Scientist: How does a binder grip a surface where aromatic and aliphatic side chains lie among charged ones? It has to cover the greasy parts without stranding a charge. Our target is an alpha-glucosidase C-terminal domain-containing protein from Jeotgalibaca porci, and our binder is a nanobody.

The target sequence is NVEKEIADGKIFPYYQKLIQLRKEMPLISDGSYKGILLDDKEVYAYVREKDGQRLLVLNHFYGTDYTLTLPEEYVDEAAEVVIGNYETACLQKEMTLRPYETVAFLLK

The starting nanobody is QVQLQESGGGLVQPGGSLRLSCAASGSISSIEMVGWYRQPPGKQREWVATIALPGKTFYADSVKGRFAISRDNAKNTVYLQMNDLKPEDTAVYYCNAEEDFGGSWGQGTQVTVSS

Predicted structure:
């Protein structure tokens, strides 16, 4: 639970979850890369695409809630969360990312 | 799989500068994020700075304006330029790629800031 770990002064081990995802999805290692939200100062986001599958990854680097607007082409409220350091997440036009939130969505 | 090796640490006086290097065993040009972390004596490891594609940078508040992270793809190396060093910057410094397998940490490089 990210909120509990922040309160305990610990950094989340989200990197181990990415290792498991990478083993299961060549899309992360072999897919094309496109950065999005390039001017954003708090978030690093990108899309990987291979064989018609698209993975959207969002990384928030700071400790307050942060609201952003997704480019319309990546809005997909039916997208599946394939990794995330919070229990739930939804990919919508106006997104609020929680402190240090990292999440990857498989787009439809 | 890319392996990362830290170097460049040392003993420096308050107000001094050091440049740390994170040398990769292979190409880093397609690696989404490379970060620097540090572990002060007796404390938990903490995030310092990250460089992401195509050159985006993020810094912990404690180092903003004093540290600069950069990437040299031709040398497969990420650097951390540390200026205006303070005793609280004393730590073992580590670099790590966010998508790197194993989740393993290297030996790190010791930075000691003392008069």
């Amino acid at each position: 639970n990210v909120e509990k770990e922040i309160a305990d002064g610990k950094i989340f081990p989200y990197y181990q979850k990415l290792i498991q995802l990478r083993k299961e999805m060549p899309l992360i290692s072999d897919g094309s890369y496109k950065g999005i939200l390039l001017d954003d100062k708090e978030v690093y986001a990108y899309v990987r695409e291979k064989d018609g599958q698209r993975l959207l990854v969002l990384n928030h680097f700071y400790g307050t809630d942060y609201t952003l607007t997704l480019p319309e082409e990546y809005v997909d409220e039916a997208a599946e969360v394939v990794i995330g350091n919070y229990e739930t997440a939804c990919l919508q036009k106006e997104m609020t990312l929680r402190p240090y939130e990292t999440v990857a969505f498989l787009l439809k | 799989q890319v392996q990362l090796q830290e170097s460049g640490g040392g003993l420096v006086q308050p107000g001094g500068s050091l440049r740390l290097s994170c040398a990769a065993s292979g190409s880093i040009s397609s690696i989404e994020m490379v970060g620097w972390y540090r572990q002060p004596p007796g404390k938990q490891r903490e995030w310092v700075a990250t460089i992401a594609l195509p050159g985006k940078t993020f810094y912990a508040d404690s180092v903003k304006g004093r540290f600069a992270i950069s990437r040299d793809n031709a040398k497969n190396t990420v650097y951390l330029q540390m200026n205006d060093l303070k005793p609280e910057d004393t730590a073992v410094y580590y670099c790590n790629a966010e998508e790197d397998f194993g989740g393993s940490w290297g030996q790190g490089t010791q930075v000691t800031v003392s008069s």

Colleague: All the structures and effects on binding here are computed from a model's assessment of the interface, not measured. Numbering runs sequentially along each chain, without an antibody scheme. Each round makes replacements in the running best, initially the starting nanobody.

Scientist: True or false: M33F, L53F and Y59F would cost the binder some binding.

Colleague: True, the predicted loss is large. Binder F33 trades target N59 for Y15, F53 adds a backbone hydrogen bond to target Y44, and F59 keeps the one to target Y62. The pose shifts, and binder E32 switches its salt bridge from target R48 to R22. No single replacement can be blamed.

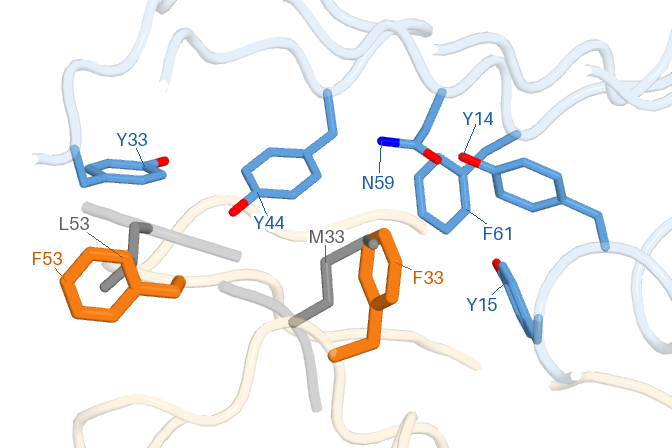
M33F and L53F near target Y15, Y33, Y44, N59 and F61, with old side chains gray, new ones orange and target residues blue. The close-ups each come from a single predicted structure, whose polar contacts are dashed; the text counts only contacts that most of the models share.

Scientist: Do F58H and D100N make the association less stable?

Colleague: Yes, far less stable in the prediction, with no reliable pose. Binder F58, in CDR2, lies against target K41 through Y44, F61 and Y62, while D100, in CDR3, only grazes target I19. The smaller, more polar histidine may cover that broad patch poorly.

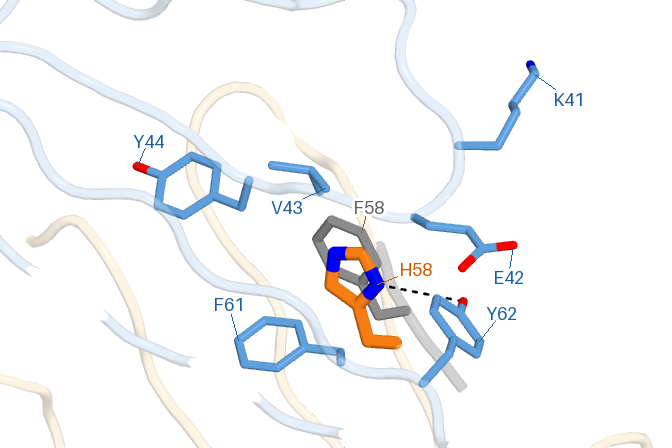
F58H beside target K41 through Y44, F61 and Y62.

Scientist: With E32Y and E98M, would the binder hold on more firmly?

Colleague: No, about as firmly as before, by prediction. Binder Y32 replaces the salt bridge to target R48 with a hydrogen bond and still meets target Y33, Y44 and Y46, perhaps an even trade. Binder position 98 goes from brushing target L18 to no lasting contact. Neither replacement is kept.

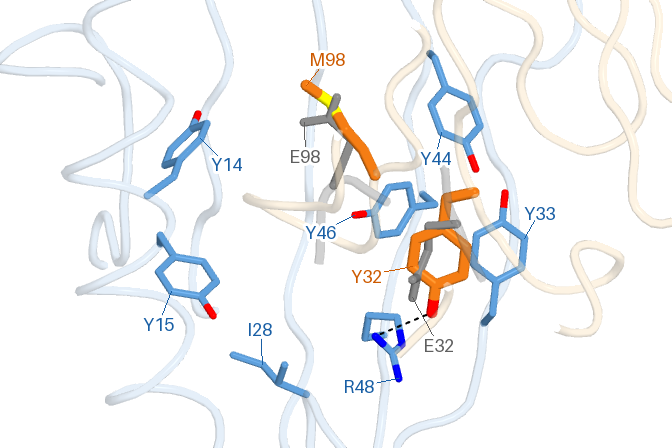
E32Y and E98M with target Y15, Y33, Y44, Y46 and R48.

Scientist: True or false: P54L with F58L would cost binding.

Colleague: True, much of the predicted binding goes, and the binder cannot be placed confidently. Its P54 only skims target L38, so losing the broad ring contact of binder F58 seems the likelier cause.

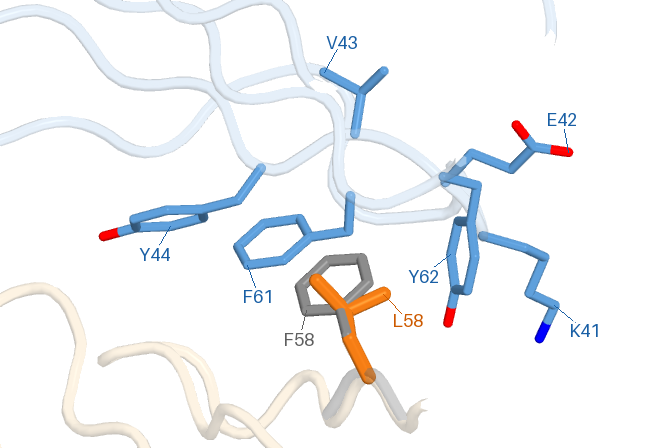
F58L, overlaid on the earlier pose, near target Y44, F61 and Y62.

Scientist: Do A52T and E98F destabilize the association?

Colleague: Yes, modelled stability falls. Binder T52 meets target Y44 as alanine does, and F98 reaches target Y15 and I19. The pose shifts and binder E32 stops resting against target Y44, so the new contacts may come at a price.

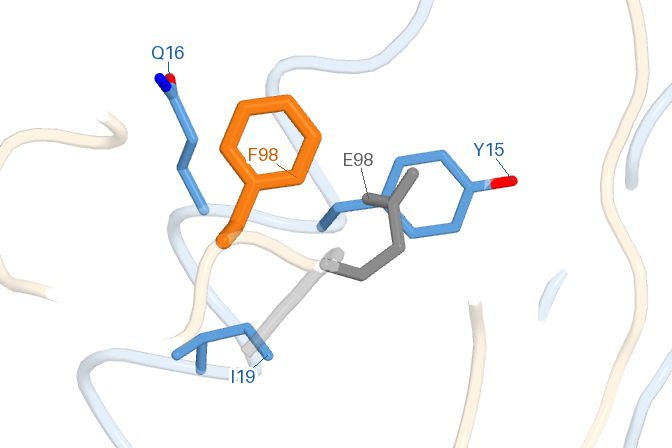
E98F near target Y15, Q16 and I19, with the old binder overlaid on the new pose.

Scientist: Would K56R, F58M and D100N give a firmer hold?

Colleague: No, a far weaker one is predicted, without a trustworthy pose. Binder K56 donates hydrogen bonds to the target backbone at L37, D40 and V43. Arginine's wider tip may not fit there, but the binder's F58 ring disappears too.

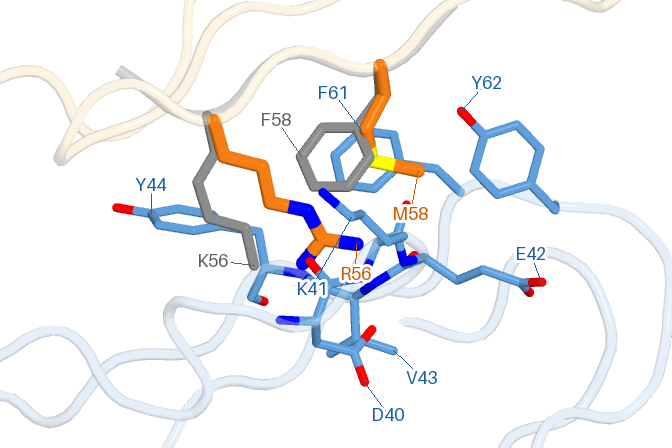
K56R and F58M, overlaid on the earlier pose, near target D40, V43, Y44 and F61.

Scientist: True or false: E32W with M33Q would sacrifice some binding.

Colleague: True, predicted binding drops. Binder W32 touches target R48 but cannot form a salt bridge, and the polar Q33 keeps target Y44 while losing N59 and F61. New CDR3 contacts in the shifted pose apparently do not compensate.

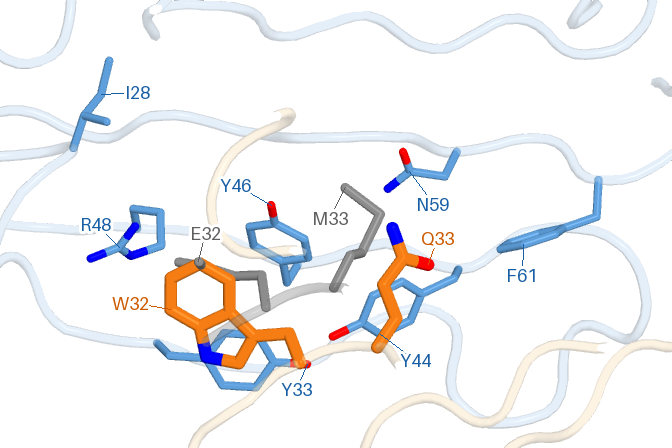
E32W and M33Q among target Y33, Y44, R48, N59 and F61.

Scientist: Do E32M and A52T make the complex less stable?

Colleague: No, it is predicted to be more stable, and this becomes the running best. Binder M32 lies against target Y33, Y46 and R48 without the salt bridge, and T52 stays on target Y44. The pose shifts, bringing binder P54 onto target Y44, binder D100 onto target I28, and binder E99 into a salt bridge with target R22. The gain may come from this reseating, and neither replacement earns sole credit.

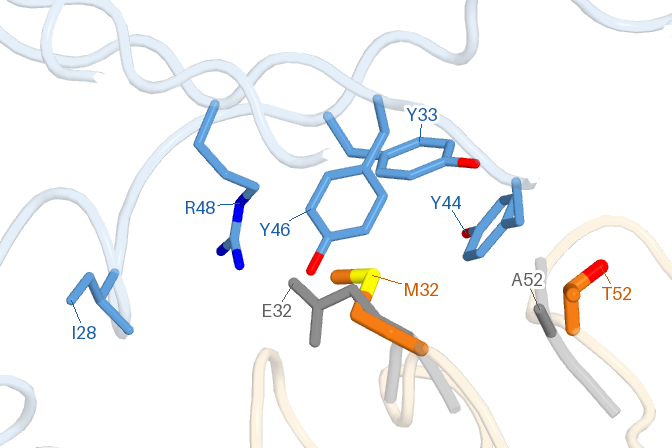
E32M and A52T beside target Y33, Y44, Y46 and R48.

Scientist: With L53V, K56H and E99P, would that binder hold more firmly?

Colleague: No, far less firmly by prediction, and no dependable pose emerges. The replacements threaten binder L53's contact with target Y33 and binder K56's hydrogen bonds, and remove the charge paired with target R22. Any of these could matter.

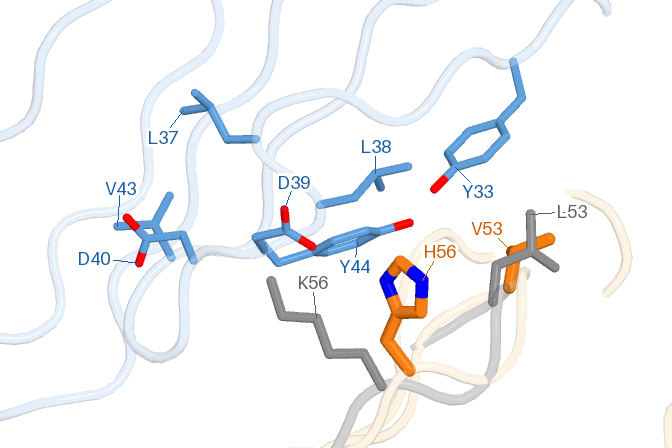
L53V and K56H near target Y33, L37, D40 and V43.

Scientist: True or false: T50M, Y59W and F101V would weaken binding.

Colleague: True, and heavily, in the model. In the running best, binder F101 nestles among target L18, I28, L55, V57, I83 and A104, whereas V101 merely grazes target I19. Binder M50 adds target Y15, but W59 loses the backbone hydrogen bond to target Y62 as the pose shifts. Vacating that hydrophobic pocket plausibly hurts.

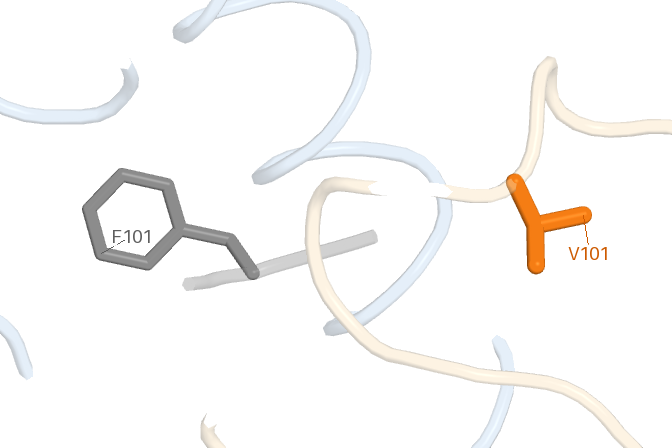
F101V, with the old binder overlaid on the new pose and no target residue close enough to draw.

Scientist: Do M32E and G102L lower the stability of the association?

Colleague: No, computed stability rises, and both carry forward. Binder E32 regains its salt bridge to target R48. Binder L102 lies against target L18, I19 and R22, where glycine offers almost no surface. Binder D100 also gains contact with target R22 and S29, although E99 loses its salt bridge. Charge pairing and added packing may both help.

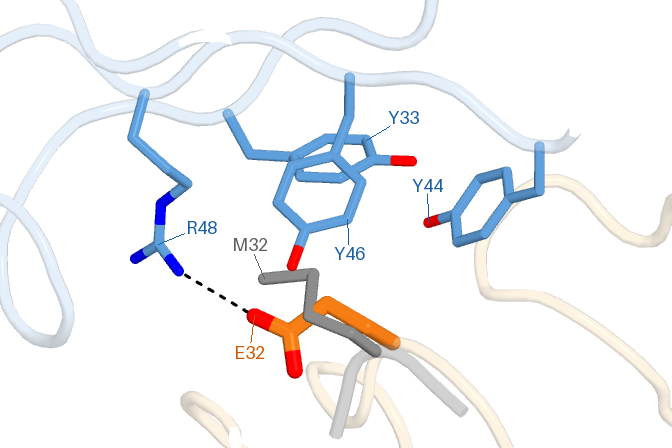
M32E beside target Y33, Y44, Y46 and R48.

Scientist: Would L53E and P54D tighten the hold?

Colleague: No, the predicted hold is far looser. Binder E53 still meets target Y33, and D54 adds a hydrogen bond to it, but the pose shifts and binder W47, F58 and D100 lose contacts. Adjacent carboxylates may be costly to bury against this largely nonpolar patch.

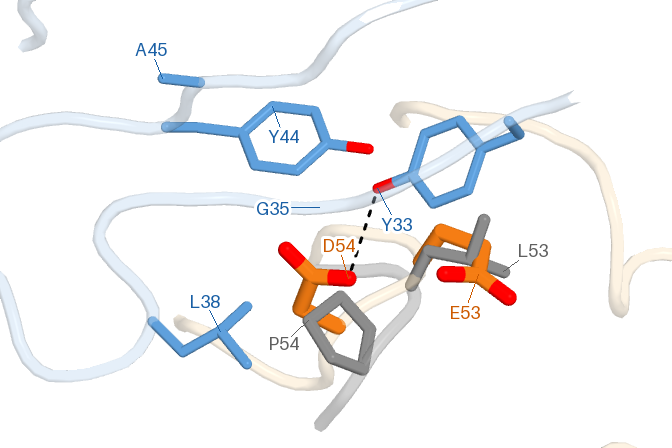
L53E and P54D near target Y33, L38 and Y44.

Scientist: True or false: E32R with L53P would cost binding.

Colleague: True, a large loss is predicted. Binder R32 puts a positive charge beside target R48, probably turning attraction into repulsion. Binder P53 also meets target Y44 instead of Y33, while P54 loses its contact with target Y44.

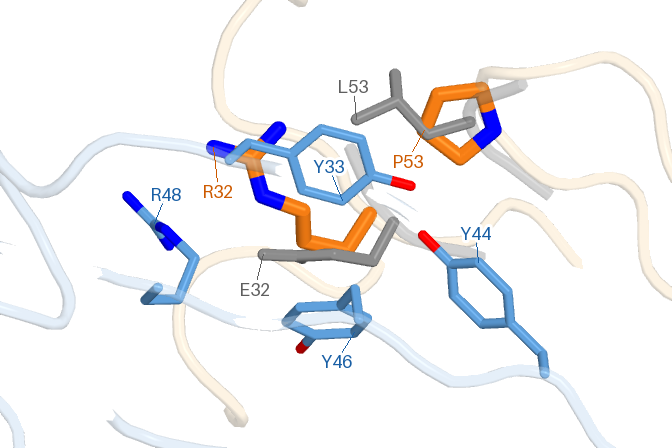
E32R and L53P with target Y33, Y44, Y46 and R48.

Scientist: Do F58Y and F101M make the association less stable?

Colleague: Yes, much less, as modelled. In a shifted pose, binder Y58 keeps most of its neighbors and hydrogen-bonds to the backbone of target V43. Binder M101, however, leaves the hydrophobic pocket and only brushes target I19, which may be the greater harm.

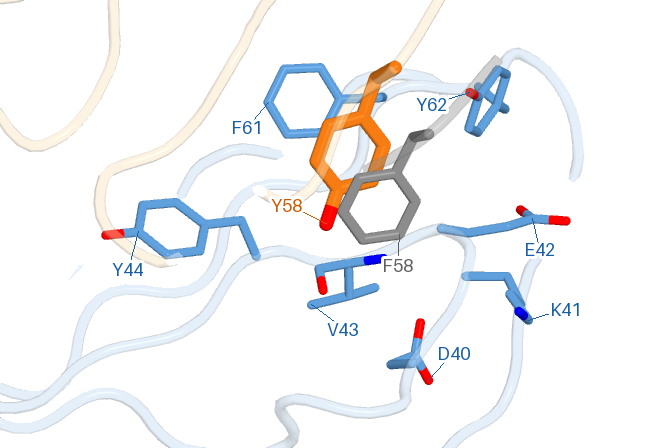
F58Y beside target E42, V43, Y44, F61 and Y62.

Scientist: Given F58W, D100R and F101I, would the binder grip more firmly?

Colleague: No, far less firmly, in a prediction that settles on no clear pose. Binder D100 forms salt bridges with target R22 and R48 in the running best, so arginine there probably meets repulsion. Both well-seated phenylalanines are replaced as well.

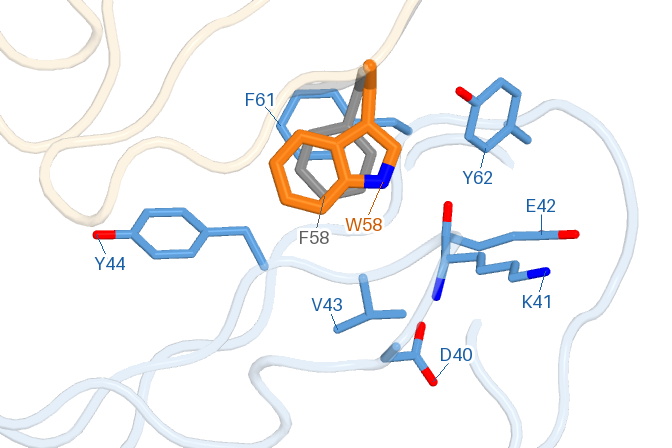
F58W, overlaid on the earlier pose, near target K41, Y44, F61 and Y62.

Scientist: True or false: F58W with D100M would reduce binding.

Colleague: True, predicted binding falls sharply. Binder W58 keeps the old ring's contacts, but nearby K56 trades its hydrogen bonds to target L37 and V43 for one to L38, perhaps through crowding. Binder M100 touches target I28, Y46 and L55 but forfeits aspartate's salt bridges.

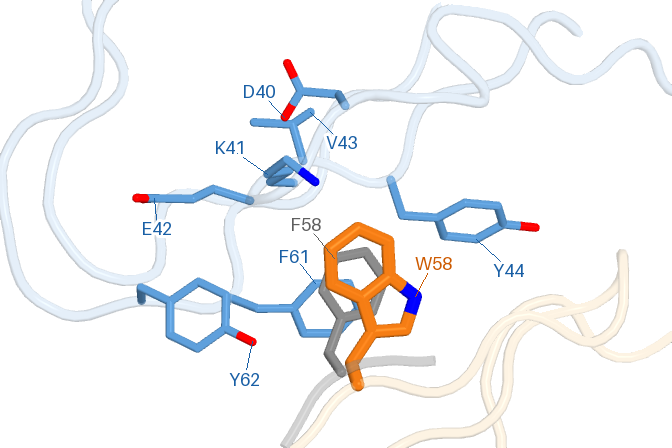
F58W among target D40 through Y44, F61 and Y62.

Scientist: Do F58R, D100I and F101Y destabilize the complex?

Colleague: Yes, severely by prediction, leaving its geometry uncertain. The binder swaps a ring for a charge at 58, loses its acid at 100, and adds a hydroxyl at 101 that may suit the greasy pocket poorly. These effects cannot be separated.

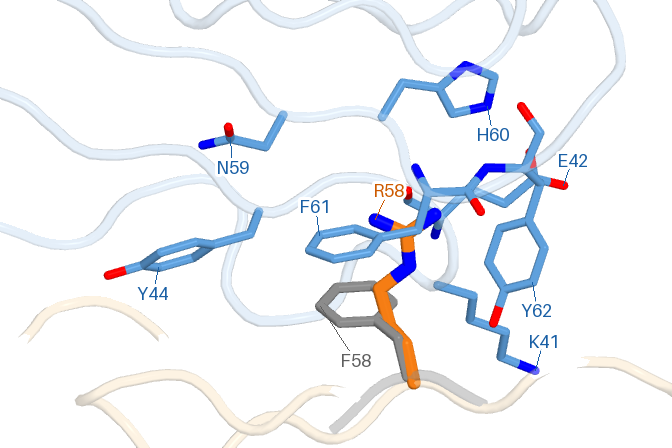
F58R, overlaid on the earlier pose, near target K41, E42, Y44 and F61.

Scientist: Would the binder hold more firmly with L53F and L102Y?

Colleague: No, less firmly, the model suggests. Binder F53 keeps the contact with target Y33, but Y102 meets target Y15 instead of L18, I19 and R22. Leucine may fit that surface better.

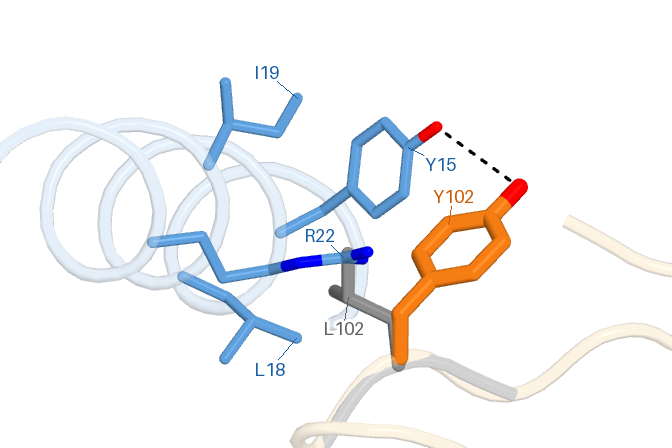
L102Y with target Y15, L18, I19 and R22.

Scientist: True or false: V34L, P54D and D100N would cost some binding.

Colleague: False, it gains predicted binding and becomes the running best. Binder D54 hydrogen-bonds to target Y33 and keeps touching target L38, this time with L53 as its neighbor. Binder N100 stays against target I28 and S29 without the salt bridges, and position 34 has no steady target contact before or after. Binder E32 gains target Y44, while L102 loses target L18 and R22. These mixed changes do not fully explain the gain.

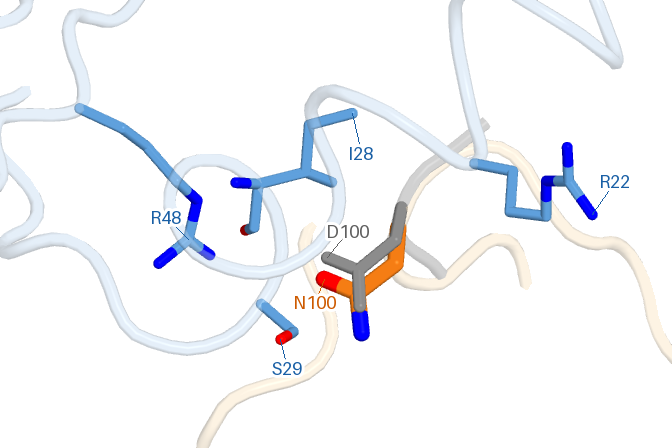
D100N beside target R22, I28, S29 and R48.

Scientist: Which design is best overall?

Colleague: That last one, which carries V34L, A52T, P54D, D100N and G102L, with E32 restored. Its interface is confidently modelled, and its predicted binding is far better than the starting nanobody's.

Its sequence is QVQLQESGGGLVQPGGSLRLSCAASGSISSIEMLGWYRQPPGKQREWVATITLDGKTFYADSVKGRFAISRDNAKNTVYLQMNDLKPEDTAVYYCNAEENFLGSWGQGTQVTVSS

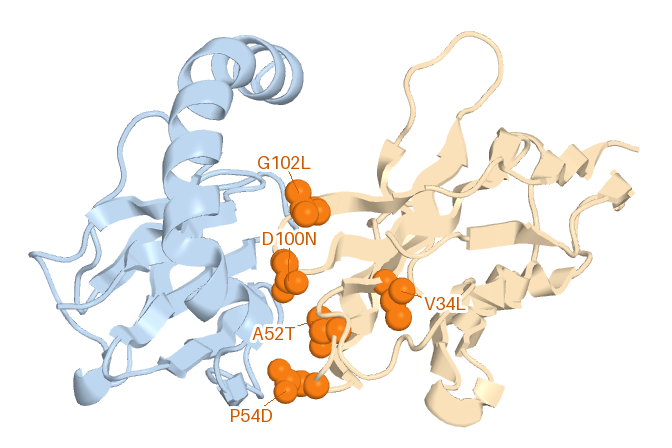
The whole final complex, with the target pale blue, the binder pale orange and side chains that differ from the start as orange spheres.

Scientist: So what does this target want from a binder?

Colleague: The predictions favor phenylalanine at binder position 58, across target K41 through Y44 and F61, and at 101, in the pocket of target I28, L55, V57, I83 and A104. They also favor lysine at binder 56, bonding to the target backbone. Every variant replacing one of these fares far worse, though always with other replacements alongside.

Around them, the favored binder has glutamate at 32 facing target R48, although methionine and tyrosine there can be tolerated. It has methionine at 33 against target Y44, N59 and F61, and leucine at 53 against target Y33. Binder L34, T52, D54, N100 and L102 are supported only in combination, and T52, D54 and N100 also appear in losing variants.

The predictions argue against positive charge near target R22 and R48, adjacent acids at binder 53 and 54, and exchanging either phenylalanine, even for another aromatic ring. They favor keeping these core contacts seated over adding contacts that disturb them.